A tryptophan on a helix of the target, a general stress protein from Paracoccus, is the landmark of this site, with strands to one side and an acidic loop to the other. The binder is a 116-residue nanobody.

Target sequence: MAEKRDNEDRQELPPAEQRAQFWKRLEGINAGMLGATSDLKLVPMSHTADPDQHALWFITAAGTHLVEQTEGGAQDALYVVAEGSGKLYARIEGKLERSGDQAKLDEIWNTVAASWFEDGKQDPDVRLLKLAISRAEVWTTTGGLGFLYELAKNKLTGAEPDMGEHFFVE

Starting nanobody: QVQLVESGGGLVQPRGSLRLSCAASGFVDDIMGMSWYRQAPGKEREMVSTIYIARGRTNYSDSVKGRFTISRDNAKNTVYLHMNSLKPEDTAVYYCNAKLNALNPWGQGTQVTVSS

Backbone model:
């Protein structure tokens, strides 16, 4: 029996379930590292996930580096998530640009961003960035009791541990 | 990485004044605001004042309104807390905190003691 035949018996999630898993885990994560690919100055940023638009949103402030970069137009960008407690590692690529979408700002404002702007979303220094995702490379992991179960099964049976999945979302 | 260094603490008499400084260094381009917090022995750390970098807006806790003033140096990356009309209840370690989009780094603190 060929090695690849054994791996085919292990079922990968269908693409729709992979996308759903990606978005669900990403929604449970507070932040990642965002930067333009031109300089790779990745900085901590808190995202709001938008599966319907295949995008991430970032509320930030005038005068910050990414805001100044995007004033010249859309930027090729990278957003990296490496969060063990959220069981997600992802490299997310796309176009980053400043958005004037007030309806979206109103929609996502009642998250954590209010702690940064005491005058609220009417503060003239509020800025909204949109990352339109072109591709994400995703690793999901088994954590907690699932990890311990897989190690115990490996010790008892010799079966390979099932430690998570690796897939792309486009 | 943002590094925050507080200074200016010390011993002061009641009704006296003191100025604390917080110097930020490192990757400071992403700071949205800077705050002072304080922690007295046996108490939880509490917010004292915040200044937002864009436009210089300020906020104060009720316990210090009218007595403390937060400001920043136009030169760069230094925020001050000018404390007037000090009371023994103001005795605490004062911490500087930076508001970043995903991180809130802290300084190591500076002791303020208002003698009775």
């Amino acid at each position: 029996m060929a090695e690849k035949r054994d791996n085919e018996d292990r079922q990968e999630l269908p693409p729709a379930e992979q996308r759903a898993q990606f978005w669900k885990r990403l929604e449970g994560i507070n932040a990642g590292m965002l930067g333009a690919t031109s300089d790779l100055k990745l900085v901590p940023m808190s995202h709001t996930a938008d599966p319907d638009q295949h995008a991430l949103w970032f509320i930030t402030a005038a005068g910050t580096h990414l805001v100044e970069q995007t004033e010249g137009g859309a930027q090729d960008a990278l957003y990296v998530v490496a969060e063990g407690s959220g069981k997600l590692y992802a490299r997310i690529e796309g176009k980053l640009e400043r958005s004037g979408d007030q309806a979206k700002l109103d929609e996502i404002w009642n998250t954590v961003a209010a702690s940064w702007f005491e005058d609220g979303k009417q503060d003239p220094d509020v800025r909204l960035l949109k990352l339109a995702i072109s591709r994400a490379e995703v690793w999901t992991t088994t954590g907690g009791l699932g990890f311990l179960y897989e190690l115990a099964k490996n010790k008892l049976t010799g079966a390979e541990p099932d430690m998570g999945e690796h897939f792309f979302v486009e | 990485q943002v590094q925050l260094v507080e200074s200016g603490g010390g011993l002061v008499q009641p009704r006296g004044s003191l100025r604390l400084s917080c110097a930020a260094s490192g990757f400071v381009d992403d700071i949205m605001g800077m705050s002072w917090y304080r922690q007295a022995p046996g108490k939880e750390r509490e917010m004292v004042s915040t200044i937002y970098i864009a436009r210089g807006r300020t906020n104060y806790s009720d316990s210090v309104k009218g007595r403390f003033t937060i400001s920043r140096d136009n030169a760069k990356n230094t925020v001050y807390l000018h404390m007037n009309s000090l009371k023994p209840e103001d005795t605490a370690v004062y911490y500087c905190n930076a508001k970043l989009n995903a991180l809130n780094p802290w300084g190591q603190g500076t002791q303020v003691t208002v003698s009775s």

Residues are numbered sequentially along each chain, without an antibody numbering scheme. All structures and effects here come from comparing computed models, and none has been measured.

At the outset, the nanobody's M32, Y52 and N101 all lean on that tryptophan, target W116. CDR1 also reaches target V43 and A61, CDR2 faces the acidic loop from E118 to D125, and CDR3 lies against P44 to S46. Each step mutates the best design so far, which I call the reference.

Step 1, D30E/K99R, is expected to enhance affinity and becomes the reference. In CDR1, D30 only rested against target V43, while the longer glutamate also reaches H65 and hydrogen bonds to the backbone of H65 and L66. In CDR3, K99 grazed target S115, whereas arginine hydrogen bonds to its backbone. Binder R57 loses its salt bridge to D119. Extra reach plausibly helps, but the two mutations cannot be credited separately.

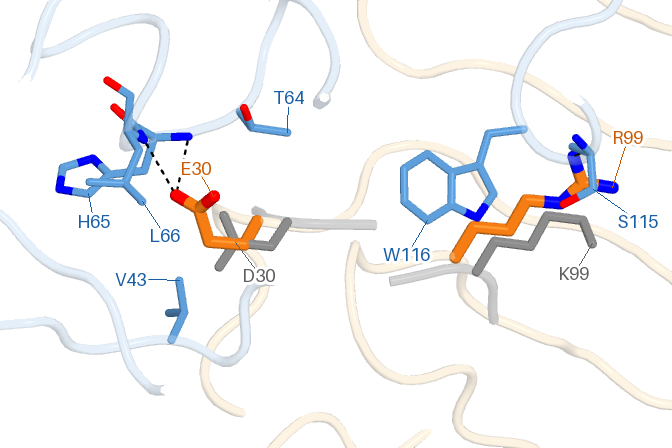
D30E/K99R near target V43, H65, L66 and S115, with old side chains gray, new ones orange and target residues blue. Only one of the repeated predictions is pictured each time, with dashes for its possible hydrogen bonds; the text goes by what most predictions agree on, which may be fewer bonds.

With A54L/N59D/R99I in step 2, predicted binding is reduced, and the model cannot place the nanobody reliably. In the reference, A54 sits against target A62 and D125, N59 against E118, and R99 bonds to the S115 backbone. Leucine may crowd its spot, aspartate brings negative charge toward E118, and isoleucine has no side-chain donor. Any of these could be responsible.

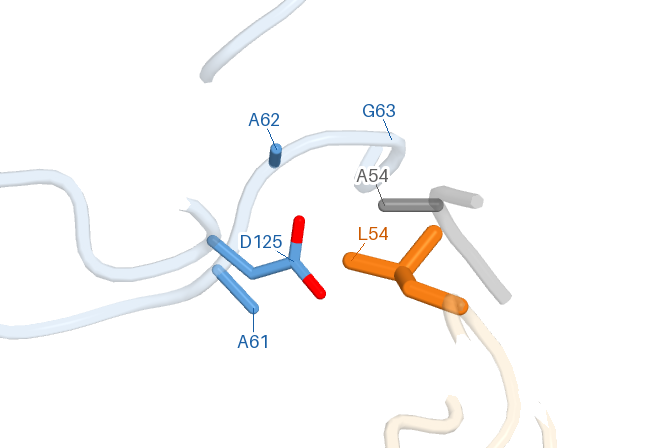
A54L with target A61, A62, G63 and D125.

Step 3 is I31R, and the modelled interface deteriorates sharply, leaving no dependable binding mode. This CDR1 isoleucine only brushes target T64, so its contacts do not explain the loss. It may help shape its own loop.

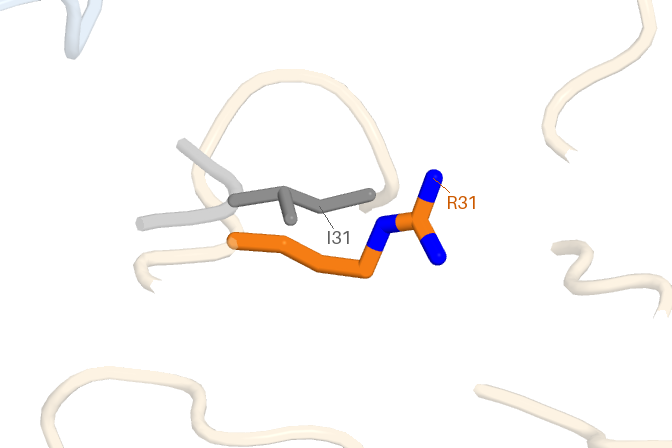
I31R, with no target residue close enough to be drawn.

D29S/M32L/Y52N, in step 4, is expected to reduce affinity greatly. No convincing complex emerges, so only the old contacts can be read. D29 lies against target H65 and pairs with it backbone to backbone, M32 covers T60, A61 and W116, and Y52 lightly touches W116 to E118. Shorter side chains may leave these surfaces poorly filled, though no single culprit stands out.

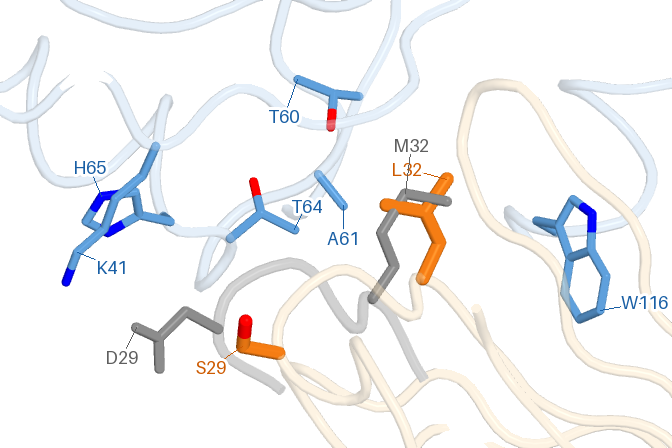
D29S and M32L among target T60, A61, H65 and W116.

In step 5, N101Q improves predicted binding and is carried forward. The CDR3 asparagine already lay against target M45 and W116 and hydrogen bonded to the backbone of S46 and I59. Glutamine keeps all of this and adds packing against S46 and T60, while binder M32 lets go of T60. The extra methylene seems to fill the space better while still presenting an amide to the strands.

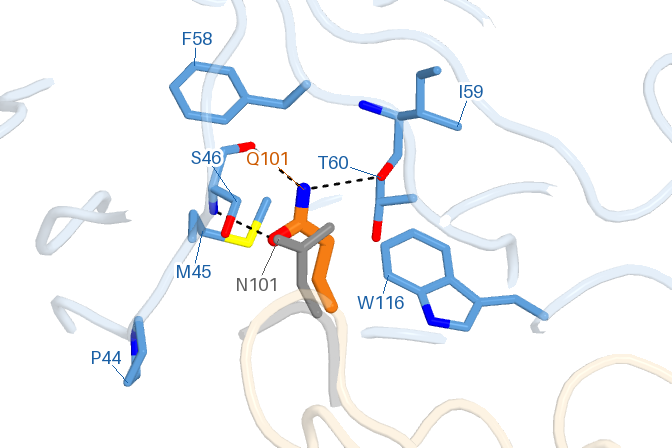
N101Q amid target M45, S46, I59, T60 and W116.

The modelled interface deteriorates with M32F in step 6. The ring keeps methionine's contacts with target A61, W116 and F117 and adds T64, and binder M47 and T50 now reach E118. However, D29 loses its backbone bond to target H65, and E30 loses its packing on H65 and its bond to L66. In this setting, the rigid ring apparently fits at the expense of the rest of CDR1.

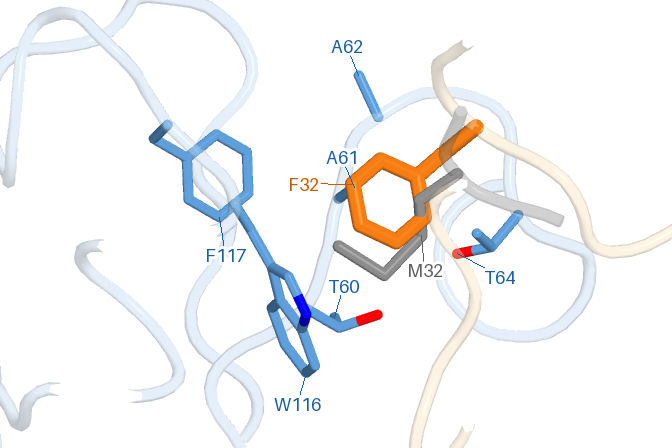
M32F beside target A61, T64, W116 and F117.

Step 7 combines F27M/M32F/G33F, which is expected to enhance affinity and gives the new reference. M27 adds target V43 to the P44 contact that F27 made. F32 covers T60, A61, T64 and W116, giving up F117, and F33 meets W116 where glycine had no stable contact. Binder D29 gains packing on H65, while A54 leaves D125. Since M32F alone was unfavorable, the gain needs one or both of its companions, perhaps because they let CDR1 settle around the ring.

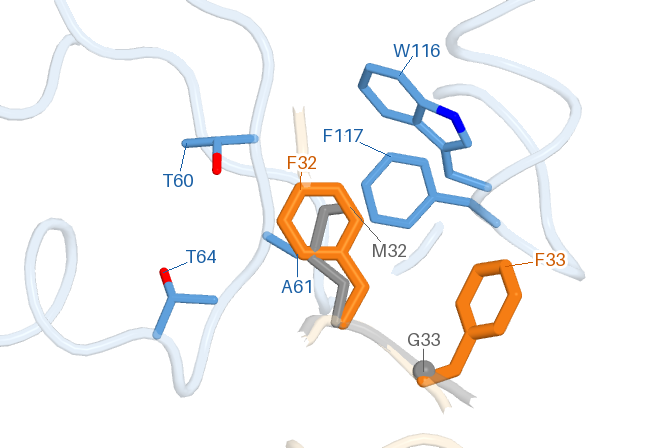
M32F and G33F with target T60, A61, T64 and W116.

For D29N/F32M, step 8, predicted binding is reduced. N29 retains the backbone bond to target H65 but no longer packs against it, and methionine keeps A61 and W116 while losing T60 and T64. Binder Y52 trades its E118 contact for a hydrogen bond to the W116 backbone. Thinner CDR1 packing is a reasonable explanation, although either mutation could contribute.

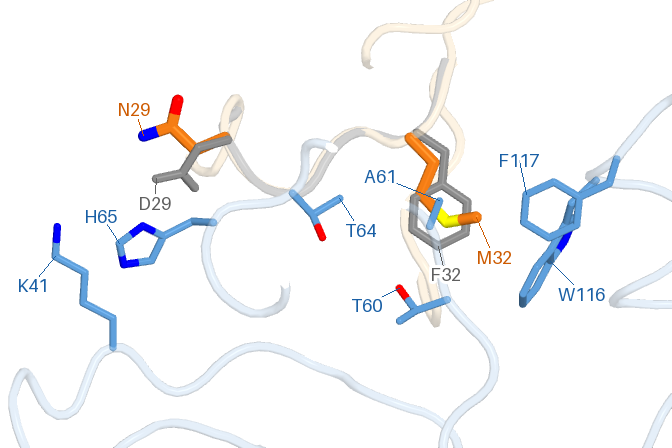
D29N/F32M near target T60, A61, T64, H65 and W116.

Step 9 brings F32V/R99K/L103R, and the modelled interface deteriorates severely, with no trustworthy placement. In the reference, F32 and R99 both press on target W116, and L103 rests on P44. Valine is probably too short to replace the ring, lysine lacks arginine's flat guanidinium, and R103 puts a charge at a nonpolar contact. Their shares cannot be separated.

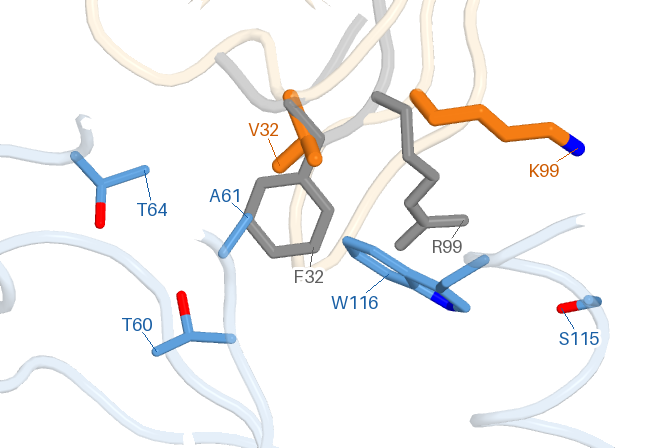
F32V and R99K around target T60, A61, S115 and W116.

F33L alone, in step 10, is expected to reduce affinity sharply. Leucine only skims target W116, and the nanobody shifts. Binder F32 picks up F117 and Y52 hydrogen bonds to E118 and D123, but M27 comes away from V43 and P44, and D29 stops packing on H65. The broad aromatic face at 33 appears to keep the whole loop seated.

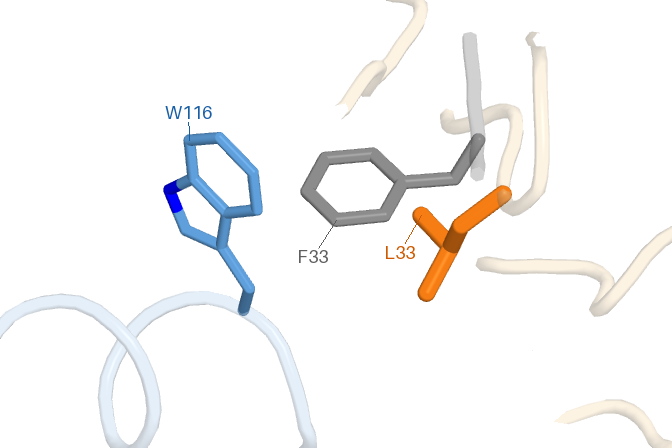
F33L next to target W116.

With F33Y/Y52R in step 11, predicted binding is greatly reduced. Tyrosine still packs against target W116. R52 exchanges the old E118 contact for salt bridges to D123 and D125, but binder R55 and R57 both lose D123, and E30 loses its packing on H65. The new arginine may simply compete with its neighbors, though the added hydroxyl at 33 could also be costly.

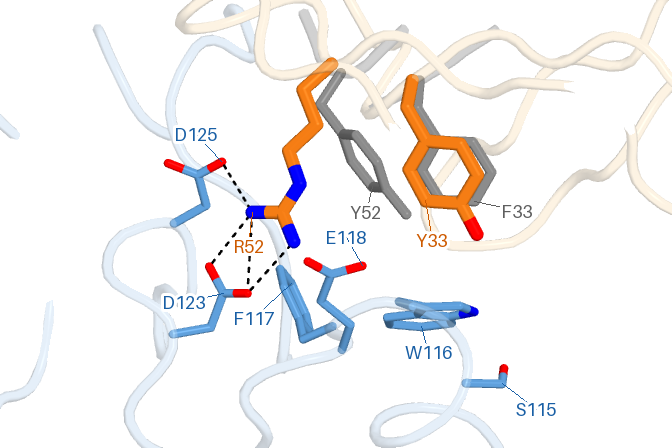
F33Y/Y52R with target W116, E118, D123 and D125.

Step 12, the reversion E30D, leaves predicted binding essentially unchanged, so the reference keeps E30. Aspartate only grazes target V43, T64 and H65, the bonds to the H65 and L66 backbone disappear, and binder D29 no longer packs on H65. Those interactions look persuasive, yet seem to be worth little in this background.

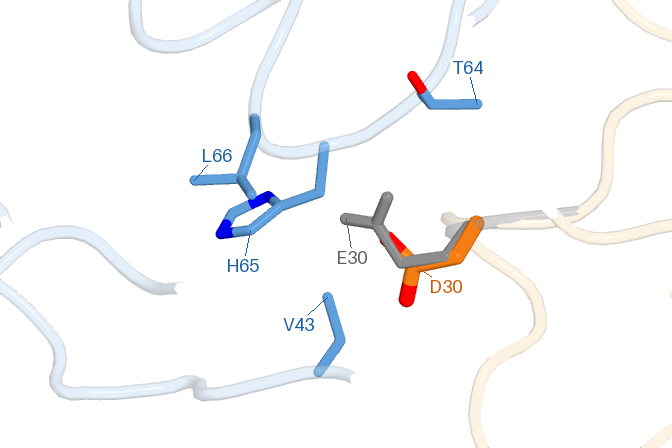
E30D alongside target V43, T64, H65 and L66.

In step 13, D29N/I31L/T58I is expected to reduce affinity. N29 holds target H65 as aspartate did, L31 brushes T64 as isoleucine did, and CDR2 position 58 has no lasting target contact either way. Binder E30 loses its bond to L66, but step 12 suggests that is cheap, so the contacts leave this decline unexplained.

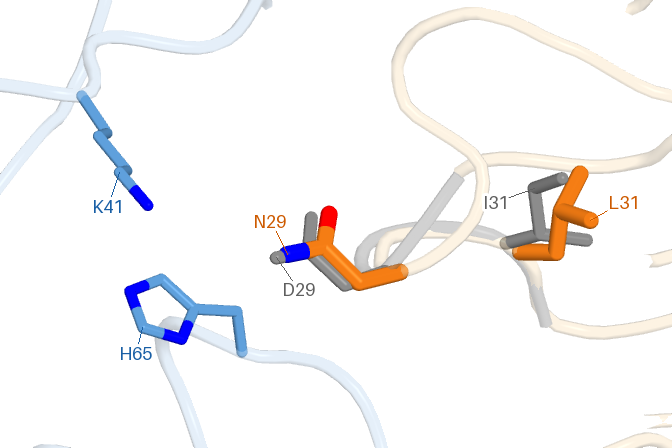
D29N and I31L near target K41 and H65.

The modelled interface deteriorates badly in step 14, with R55E. This CDR2 arginine formed salt bridges with target D123 and D125 and lay against P124. Glutamate gives these up and puts a negative charge close to D125, and binder Y52 also loses E118. Replacing attraction with repulsion is the likely cause.

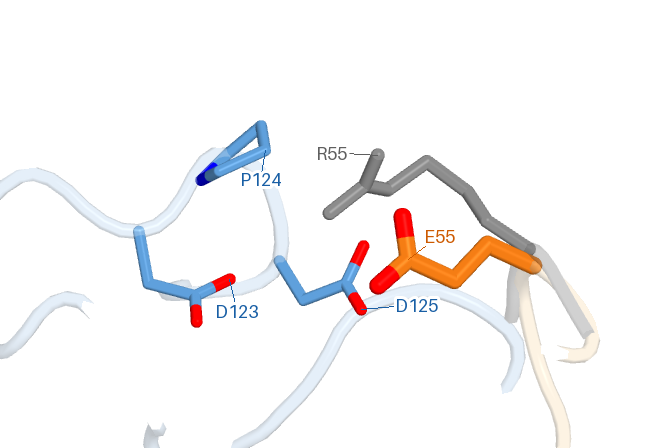
R55E facing target D123, P124 and D125.

D29E/Y52A/L103K, step 15, greatly reduces predicted binding, and the model finds no credible arrangement. D29 had engaged target H65, Y52 lay against E118, and L103 against P44. Losing the tyrosine ring, charging the proline contact or lengthening the acid at 29 could each matter.

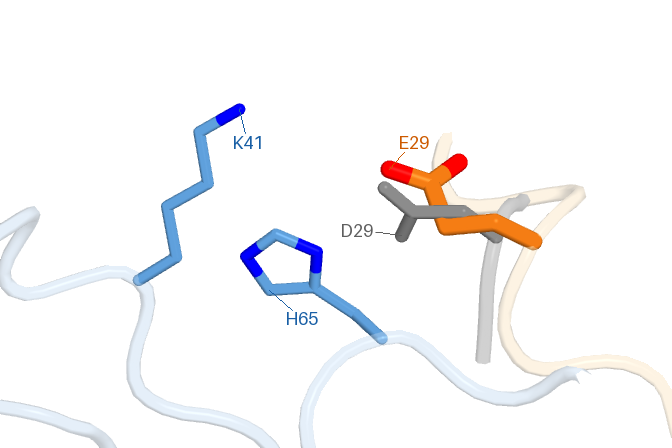
D29E beside target K41 and H65.

The best design overall is the reference from step 7, carrying F27M/D30E/M32F/G33F/K99R/N101Q. Its predicted binding is much improved over the start, and its interface is modelled with confidence.

Final nanobody: QVQLVESGGGLVQPRGSLRLSCAASGMVDEIFFMSWYRQAPGKEREMVSTIYIARGRTNYSDSVKGRFTISRDNAKNTVYLHMNSLKPEDTAVYYCNARLQALNPWGQGTQVTVSS

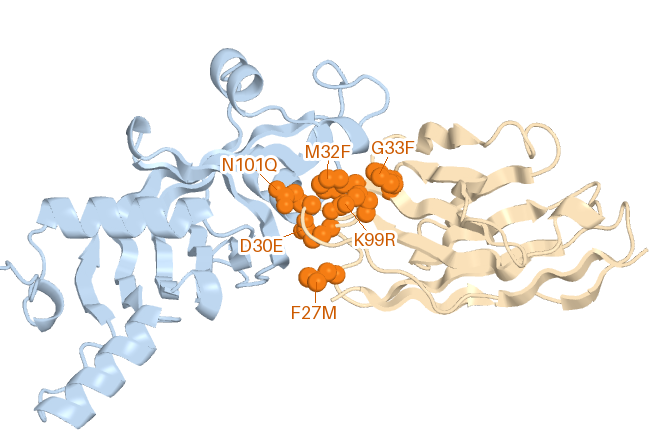
The whole final complex, with the target pale blue, the binder pale orange and side chains that differ from the start as orange spheres.

For this target, the predictions favor a binder that surrounds W116, here with F32, F33, R99 and Q101. Position 33 prefers phenylalanine to leucine, while phenylalanine at 32 is favored only in the company of M27 and F33. Glutamine at 101 suits the backbone of target S46 and I59, and nonpolar M27, A102 and L103 cover the stretch from V43 to M45. Binder D29 pairs with the H65 backbone, and either acid serves at 30. The target's acidic loop calls for positive charge, supplied by R55 and R57, with Y52 and N59 against E118.

The models most clearly disfavor an acid at binder position 55, leucine at 33 and arginine at 31. Replacing D29 or Y52 and putting a charge at 103 also merit caution, although those mutations were only tested alongside others.